# Designing an antibody Fv against a *Streptomyces* carrier domain

The starting design was an antibody Fv, with a heavy chain (HC) and a light chain (LC), set against a carrier domain-containing protein from *Streptomyces alanosinicus*. All structures and outcomes here were computed, and none came from an assay.

Target: MSENVIDGRISEVLKQIAELPESFEITADQDLKTDLNIDSLKLIDVVVQVEAVLDVELGDEFSRDLVTVGDLQRHVSERVGG

Starting design: VH: EVQLVESGGGLVQPGGSLRLSCAASGYTFSRKMANWVRQAPGKGLEWVGMIILNYGLLRYNQKFKDRFTISVDKSKNTLYLQMNSLRAEDTAVYYCARPRPGKTFGPFAYWGQGTLVTVSS VL: DIQMTQSPSSLSASVGDRVTITCRASKTLILPLAWYQQKPGKAPKLLIYSTSTLQSGVPSRFSGSGSGTDFTLTISSLQPEDFATYYCQQLYVQQLTFGQGTKVEIK

Co-folded model of the target and the binder:
Amino acid sequence: MSENVIDGRISEVLKQIAELPESFEITADQDLKTDLNIDSLKLIDVVVQVEAVLDVELGDEFSRDLVTVGDLQRHVSERVGG
Amino acid sequence: EVQLVESGGGLVQPGGSLRLSCAASGYTFSRKMANWVRQAPGKGLEWVGMIILNYGLLRYNQKFKDRFTISVDKSKNTLYLQMNSLRAEDTAVYYCARPRPGKTFGPFAYWGQGTLVTVSS
Amino acid sequence: DIQMTQSPSSLSASVGDRVTITCRASKTLILPLAWYQQKPGKAPKLLIYSTSTLQSGVPSRFSGSGSGTDFTLTISSLQPEDFATYYCQQLYVQQLTFGQGTKVEIK
Repeated sequence: MSENVIDGRISEVLKQIAELPESFEITADQDLKTDLNIDSLKLIDVVVQVEAVLDVELGDEFSRDLVTVGDLQRHVSERVGG
Repeated sequence: EVQLVESGGGLVQPGGSLRLSCAASGYTFSRKMANWVRQAPGKGLEWVGMIILNYGLLRYNQKFKDRFTISVDKSKNTLYLQMNSLRAEDTAVYYCARPRPGKTFGPFAYWGQGTLVTVSS
Repeated sequence: DIQMTQSPSSLSASVGDRVTITCRASKTLILPLAWYQQKPGKAPKLLIYSTSTLQSGVPSRFSGSGSGTDFTLTISSLQPEDFATYYCQQLYVQQLTFGQGTKVEIK
């Protein structure tokens, strides 16, 4: 998937867990914590839901390096082949 | 073969406490969700809560308002449900359930036989 | 929270009938819907996951469809062993929800 285009399923998961309106536009440069109010607990929810929606395993190593939406999608893309 | 066996049900007075167990055999699972689901006599299925071991993730149906606590003994591959301040409406068969093989989170392919909890004065 | 409403609550049907059960979510689902069958005195059995994928060992007369908020379970030709109660389920990580159930009875 393209790094600049956020998968619609990832966008939907983010909006629902962050309690954002359906009309809210998710973009790759948004900060998960400061722009979307996704703290460390909500980030675990996001990871679990994305794993289920995309049928992938992201592992236990998701880290502080997940700062932006784009970081999350890149991490997912690295696991899709596996 | 995977088997889930619930135990610990029985008769308890209102206000009392009870701990249910769900022992798993034929399958060691450290990364997958484990769930409690209940069913009152003649009623539908009601999700109680879950734990996902590797993430330390605990989620509860908010209906139970901190009265119930889910835990796991990883060495025994056993799921627990601690129920406190029991009420008559908590009378139900309690099931443990887990997702399909290979899934961390998903629909419940494995179910135990259930254990009956009766809350009555 | 996401509410799941099944229709009908119960129905009577004959062997060979086509049976349709619907499940409506109060908002668009993040994870596709699952369906379960439960017979009296038994634990539920997973029939369908990801809205339309049959679980291993489930007869092909069962099918699932739908998207967004509206989902359907269909039994193309009802068999005697299909008289049971059916539940839909949504799997939002913060709270999983079952529909209230649909009882399928012998006419």

Numbering runs sequentially along each chain. Binder residues carry HC or LC, and unprefixed residues are the target's.

The Fv sat across a helical surface. HC I52, HC Y55, HC L57 and HC F105 covered a hydrophobic patch formed by I44, V48, A52 and F62, while LC loops reached V13, Q16, I17, Q49 and V53. Salt bridges joined HC R31 to D60, HC R59 to D45 and HC K103 to D55.

## 1. HC G102L and LC Y92G

The short version for HC G102L with LC Y92G: likely worse binding. In CDR-L3, LC Y92 had packed against Q16 and I17 and hydrogen-bonded to the Q16 backbone. Glycine did neither, while HC 102 merely grazed E57 before and after. The missing ring was the likelier cause, though the edits were not separated.

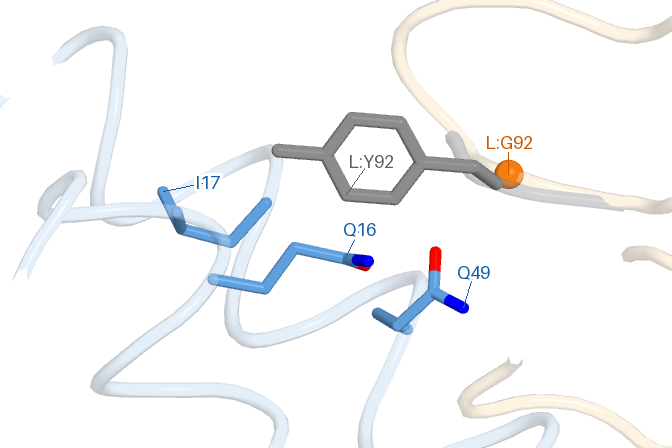
LC Y92G near target Q16, I17 and Q49, with the old side chain gray, the new one orange and target residues blue. In every panel, a dashed line is a polar contact in that particular model; some don't hold up in repeat predictions, and the text doesn't count them.

## 2. HC Y55W and HC R59I

With HC Y55W and HC R59I, the binder appeared in the model to bind much less tightly. In CDR-H2, tryptophan kept I44 but traded V48 and F62 for V47 and D60, losing the tyrosine's hydrogen bonds to E51 and the G59 backbone. Isoleucine could not replace the salt bridge to D45. Either change could have been costly.

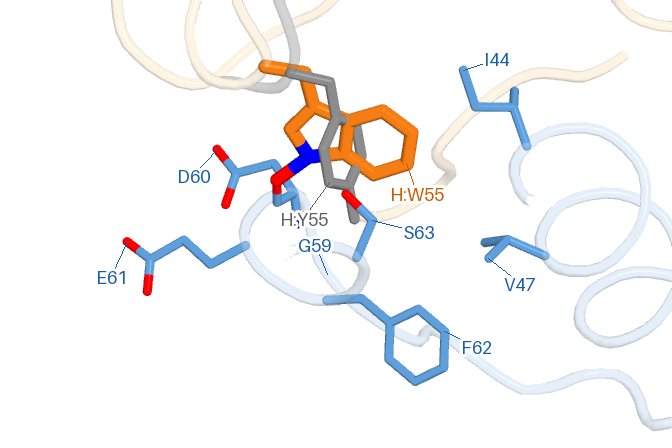
HC Y55W near target I44, V47, D60 and F62, with the old binder laid onto the new pose.

## 3. HC R59K

Our calculations indicated that HC R59K was roughly neutral toward complex formation. Lysine preserved the salt bridge to D45, suggesting that arginine's particular shape was dispensable. The starting design remained the best so far.

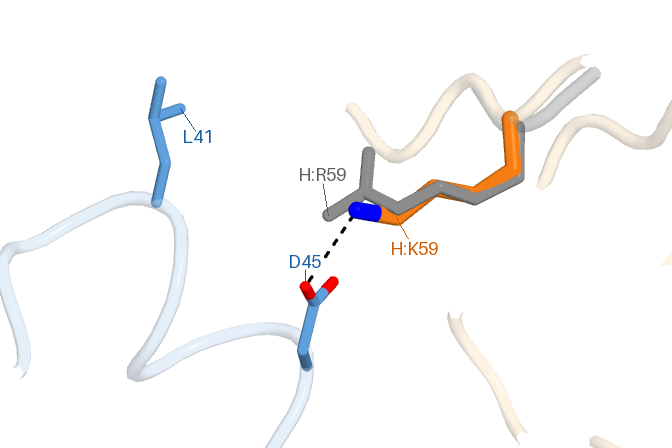
HC R59K beside target L41 and D45.

## 4. LC L31R and LC Y92M

One would expect the variant with LC L31R and LC Y92M to bind more weakly than the best design so far. In CDR-L1, arginine kept the leucine's contacts with A52 and V53 and added a hydrogen bond to the A52 backbone. Methionine, however, only brushed Q16 and I17, and LC Q94 lost its bond to D45. A flexible chain may have substituted poorly for a flat ring.

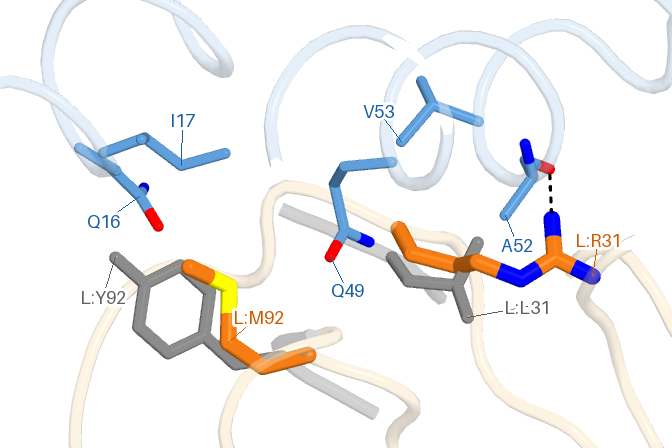
LC L31R and LC Y92M among target Q16, I17, Q49, A52 and V53.

## 5. HC R59Y and LC Y92F

Relative to the best design so far, HC R59Y with LC Y92F made a better predicted binder. HC Y59 replaced the salt bridge with a hydrogen bond and packing against D45. LC F92 still covered Q16 and I17 without the backbone hydrogen bond. Apparently neither the charge nor the hydroxyl was essential. Both edits were carried forward, sharing the credit.

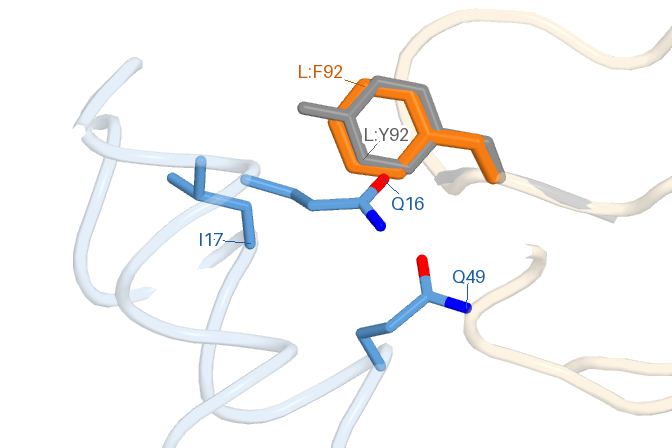
LC Y92F beside target Q16, I17 and Q49.

## 6. LC F92N

The short version for LC F92N: likely much worse binding. The small, polar asparagine lost I17 and made only glancing contact with Q16 and Q49. As a lone edit, it gave good evidence that this site favored a large nonpolar surface.

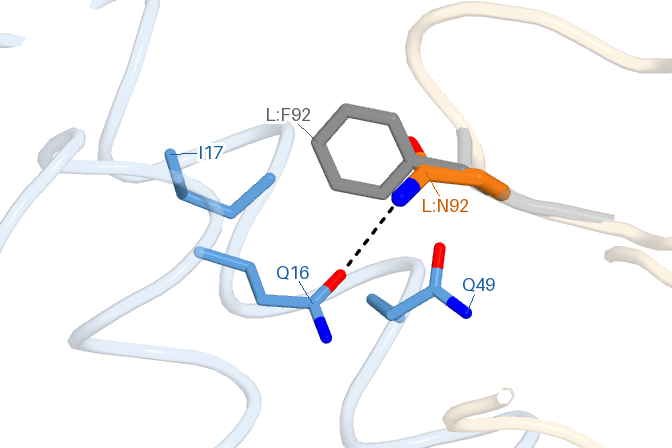
LC F92N beside target Q16, I17 and Q49.

## 7. HC R31S and HC L53V

With HC R31S and HC L53V, the binder was predicted to bind about as tightly. Serine gave up the CDR-H1 salt bridge to D60, and HC 53 had no lasting target contact in either form. A bridge appeared between HC R100 and D55, so the lost one was either minor or compensated. Neither edit was kept.

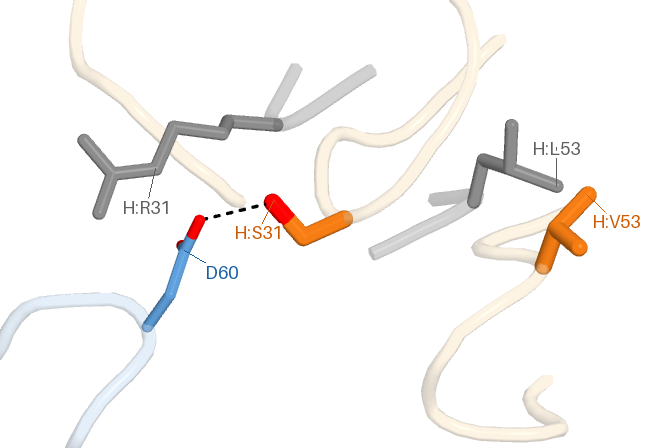
HC R31S and HC L53V, shown with target D60.

## 8. LC Q94N

Our calculations indicated that LC Q94N disfavored complex formation. Glutamine had hydrogen-bonded to D45, whereas asparagine made no stable contact. The amide was the same, but with one methylene fewer it probably could not reach.

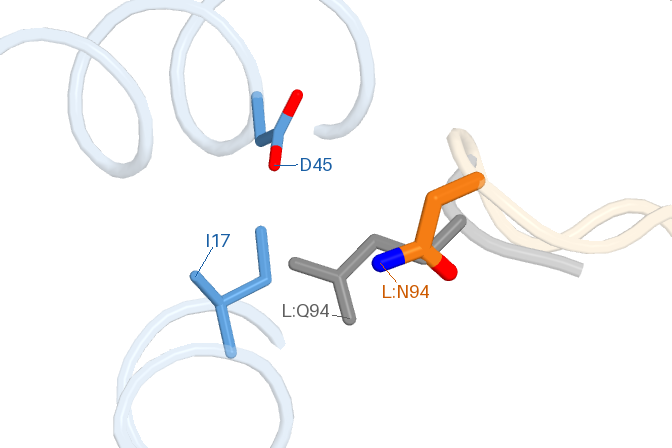
LC Q94N near target I17 and D45.

## 9. LC I30L and LC L91N

One would expect the variant with LC I30L and LC L91N to bind far more weakly. LC I30 had rested against V13, Q16 and Q49, but leucine only skimmed V53. LC 91 kept its backbone hydrogen bond to Q49, yet LC F92 lost I17 and LC Q94 lost D45. Either edit may have unsettled the neighboring loops.

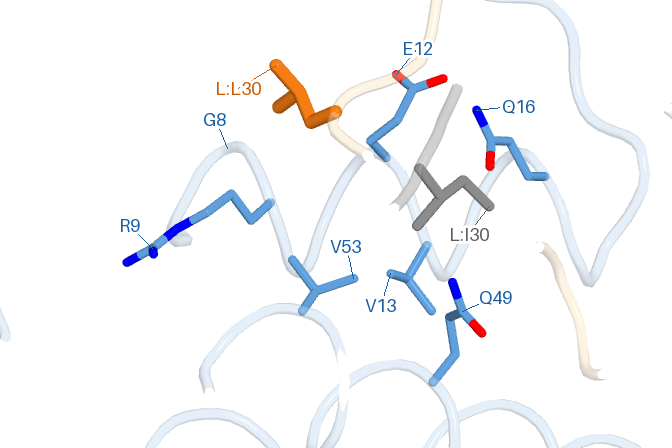
LC I30L with target residues including V13, Q16, Q49 and V53.

## 10. HC G56L and LC P32L

Relative to the best design so far, HC G56L with LC P32L improved predicted binding. The proline had made no steady contact, but LC L32 reached A52 and V53, nonpolar partners well suited to leucine. CDR-L1 also rearranged: LC L29 gained a backbone hydrogen bond to Q16, LC L31 gained E12 and V13, and LC I30 released V13 and Q16. HC 56 stayed clear of the target. Both edits were carried forward.

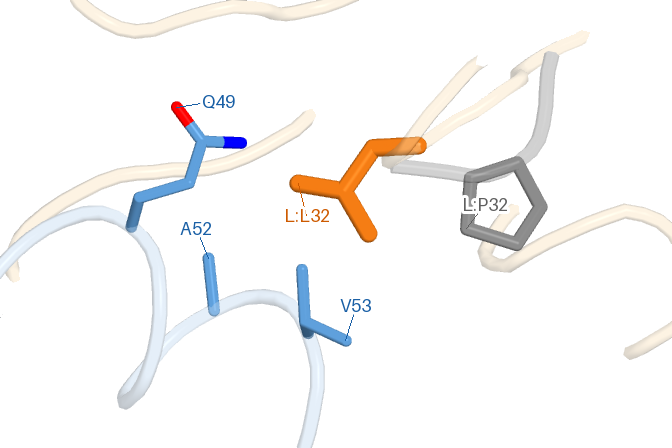
LC P32L beside target Q49, A52 and V53.

## 11. HC T104A

The short version for HC T104A: likely worse binding. In the best design so far, this CDR-H3 threonine hydrogen-bonded to E57. Alanine, lacking a hydroxyl, only grazed E51. New contacts elsewhere, including a bond from HC Y55 to E51, apparently did not compensate.

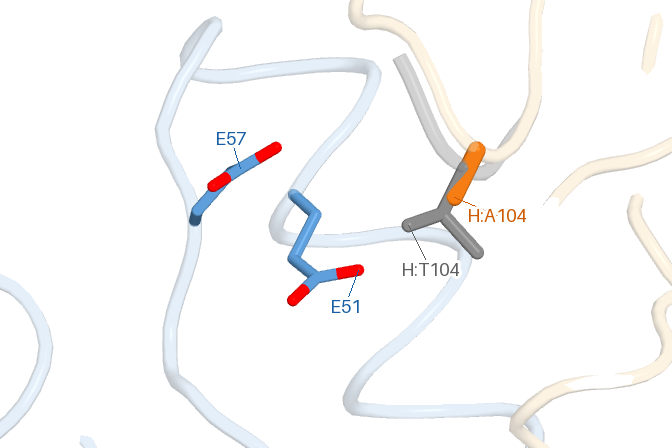
HC T104A near target E51 and E57.

## 12. HC R100I and LC L32K

With HC R100I and LC L32K, the modelled binder appeared to bind far less tightly. HC R100 had been forming a salt bridge with D55, and LC L32 had covered A52 and V53. Neither replacement held a target contact, and HC T104 lost E57. Removing a charge near an acid and adding one near a nonpolar patch could both have hurt.

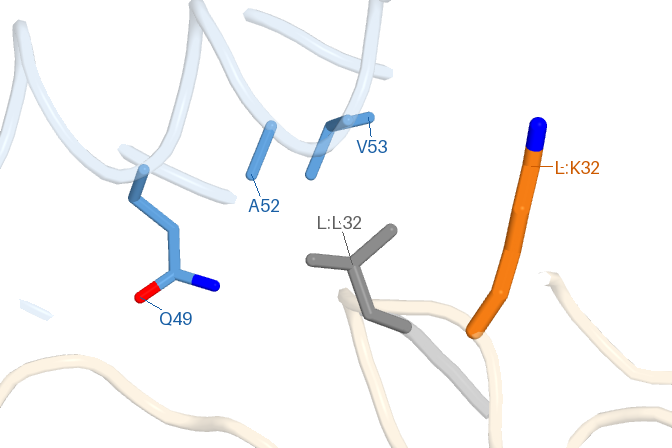
LC L32K near target Q49, A52 and V53.

## 13. LC L32E and LC F92N

Our calculations indicated that LC L32E with LC F92N strongly disfavored complex formation. The old residues had covered A52, V53, Q16 and I17, but the variant could not be placed reliably, so its contacts were unknown. LC F92N had already been damaging alone, leaving the glutamate's share uncertain.

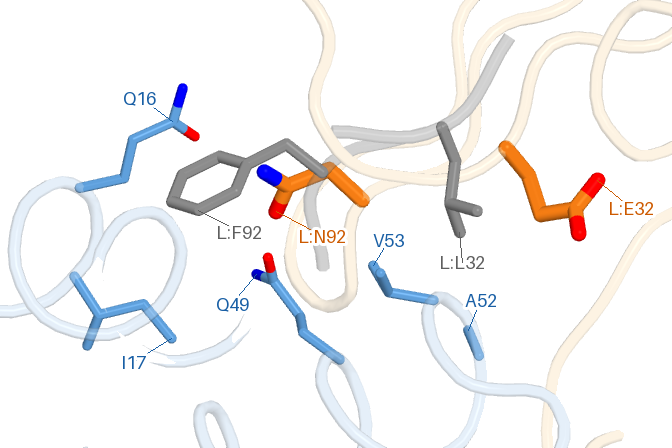
LC F92N and LC L32E, shown with target Q16, I17, Q49, A52 and V53.

## 14. HC G102N

One would expect the HC G102N variant to bind more tightly than the best design so far. Both residues made only marginal contact with E57, so the contacts did not explain the gain. An effect on the shape of CDR-H3 was one possibility. The edit was carried forward.

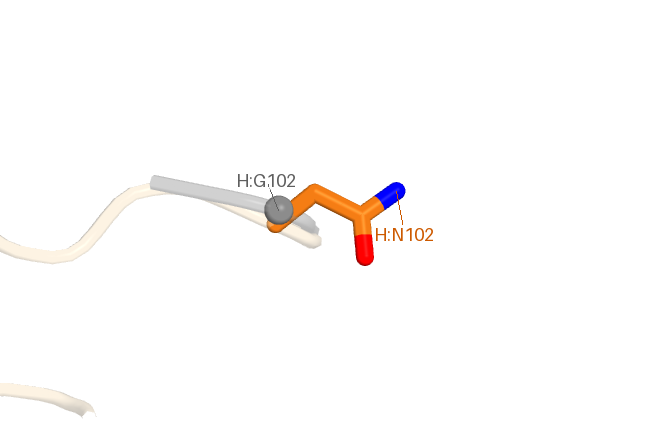
HC G102N, with no target residue close enough to be drawn.

## 15. HC F105Y

Relative to the best design so far, HC F105Y made a much poorer predicted binder. The ring still lay against V48 and A52, but LC L29 lost E22 and LC L31 lost Q16 and Q49. The added hydroxyl may have crowded this nonpolar site or been buried without a partner.

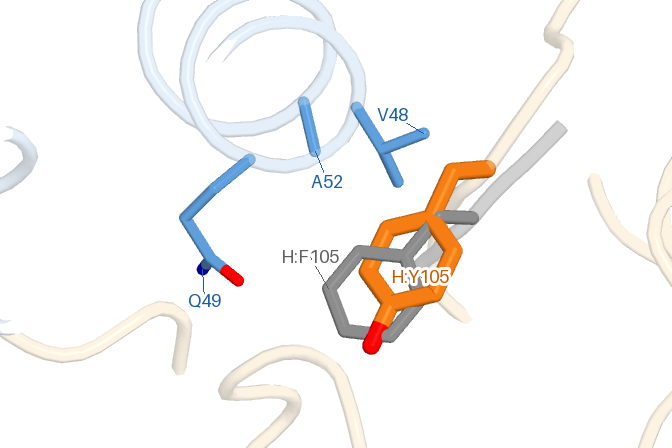
HC F105Y beside target V48, Q49 and A52.

## 16. HC N102R and LC F92M

The short version for HC N102R with LC F92M: likely worse binding. Arginine, like asparagine, hardly met E57 and formed no salt bridge. Methionine retained Q16 and I17 and added Q49, while CDR-L1 lost contacts with E22, Q16 and Q49. The result fitted a preference for a ring at LC 92, though losing the asparagine could also have explained it.

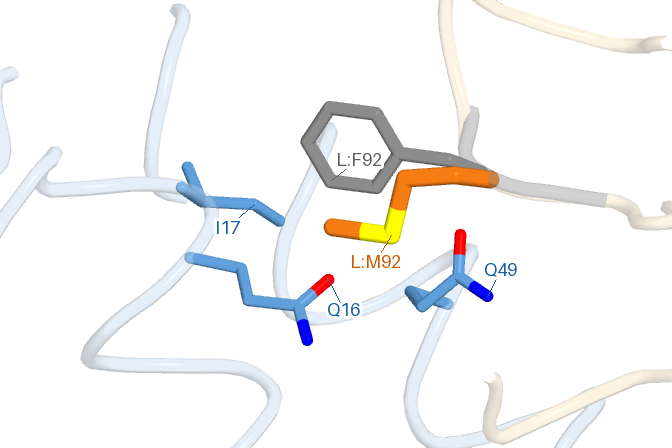
LC F92M beside target Q16, I17 and Q49.

## 17. HC Y55F and LC V93Y

With HC Y55F and LC V93Y, the binder was predicted to bind much less tightly. HC F55 kept I44 and V48 and added F62. LC Y93 retained D45 and the backbone bond to Q49 but exchanged V48 for I17, and HC Y59 stopped packing against D45. Tyrosine may have been too bulky for the valine's place, although that edit was not isolated.

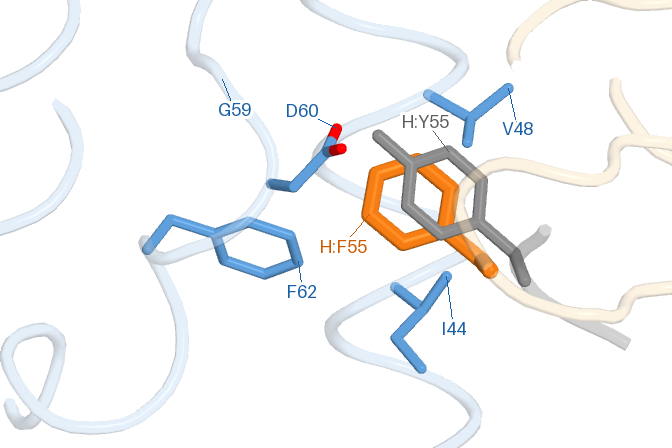
HC Y55F near target I44, V48, G59, D60 and F62.

## 18. HC L56G and LC T53S

Our calculations indicated that HC L56G with LC T53S was about neutral toward complex formation. Neither position, in CDR-H2 and CDR-L2 respectively, held a target contact before or after. That HC 56 could revert with little effect suggested that LC P32L had supplied the gain in variant 10. Neither edit was kept.

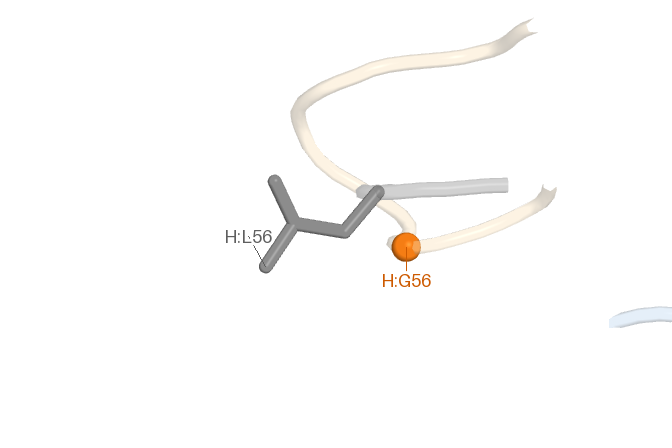
HC L56G, with no target residue close enough to be drawn.

## The best design and what the target favors

The best design was variant 14, which carried HC G56L, HC R59Y, HC G102N, LC P32L and LC Y92F. It was predicted to bind far better than the start, with a confidently modelled interface.

Final design: VH: EVQLVESGGGLVQPGGSLRLSCAASGYTFSRKMANWVRQAPGKGLEWVGMIILNYLLLYYNQKFKDRFTISVDKSKNTLYLQMNSLRAEDTAVYYCARPRPNKTFGPFAYWGQGTLVTVSS VL: DIQMTQSPSSLSASVGDRVTITCRASKTLILLLAWYQQKPGKAPKLLIYSTSTLQSGVPSRFSGSGSGTDFTLTISSLQPEDFATYYCQQLFVQQLTFGQGTKVEIK

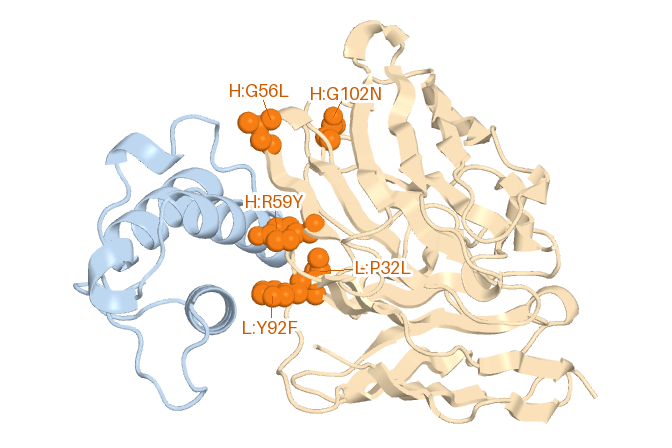
The whole final complex, with the target pale blue, the binder pale orange and side chains that differ from the start as orange spheres.

The predictions favored closely fitted, largely nonpolar cover over the target's helices. The clearest preferences were phenylalanine at HC 105 against V48 and A52, and an aromatic ring at LC 92 against Q16 and I17. Evidence from paired edits also supported leucine at LC 32 against A52, tyrosine at HC 55 over I44 and V48, and a compact valine at LC 93, whose backbone bonded to Q49.

Among polar contacts, the predictions favored the reach of LC Q94 toward D45, helped by a hydrogen-bond donor at HC 59 that did not need a charge. They also favored threonine at HC 104 and asparagine at HC 102, although neither held a steady contact in the final model. The salt bridge from HC R31 to D60 seemed dispensable, while that from HC K103 to D55 went untested.

The predictions argued against a small or polar residue at LC 92, a hydroxyl on the HC 105 ring and a shorter amide at LC 94. More tentatively, they argued against charge at LC 32 and extra bulk at HC 55 or LC 93.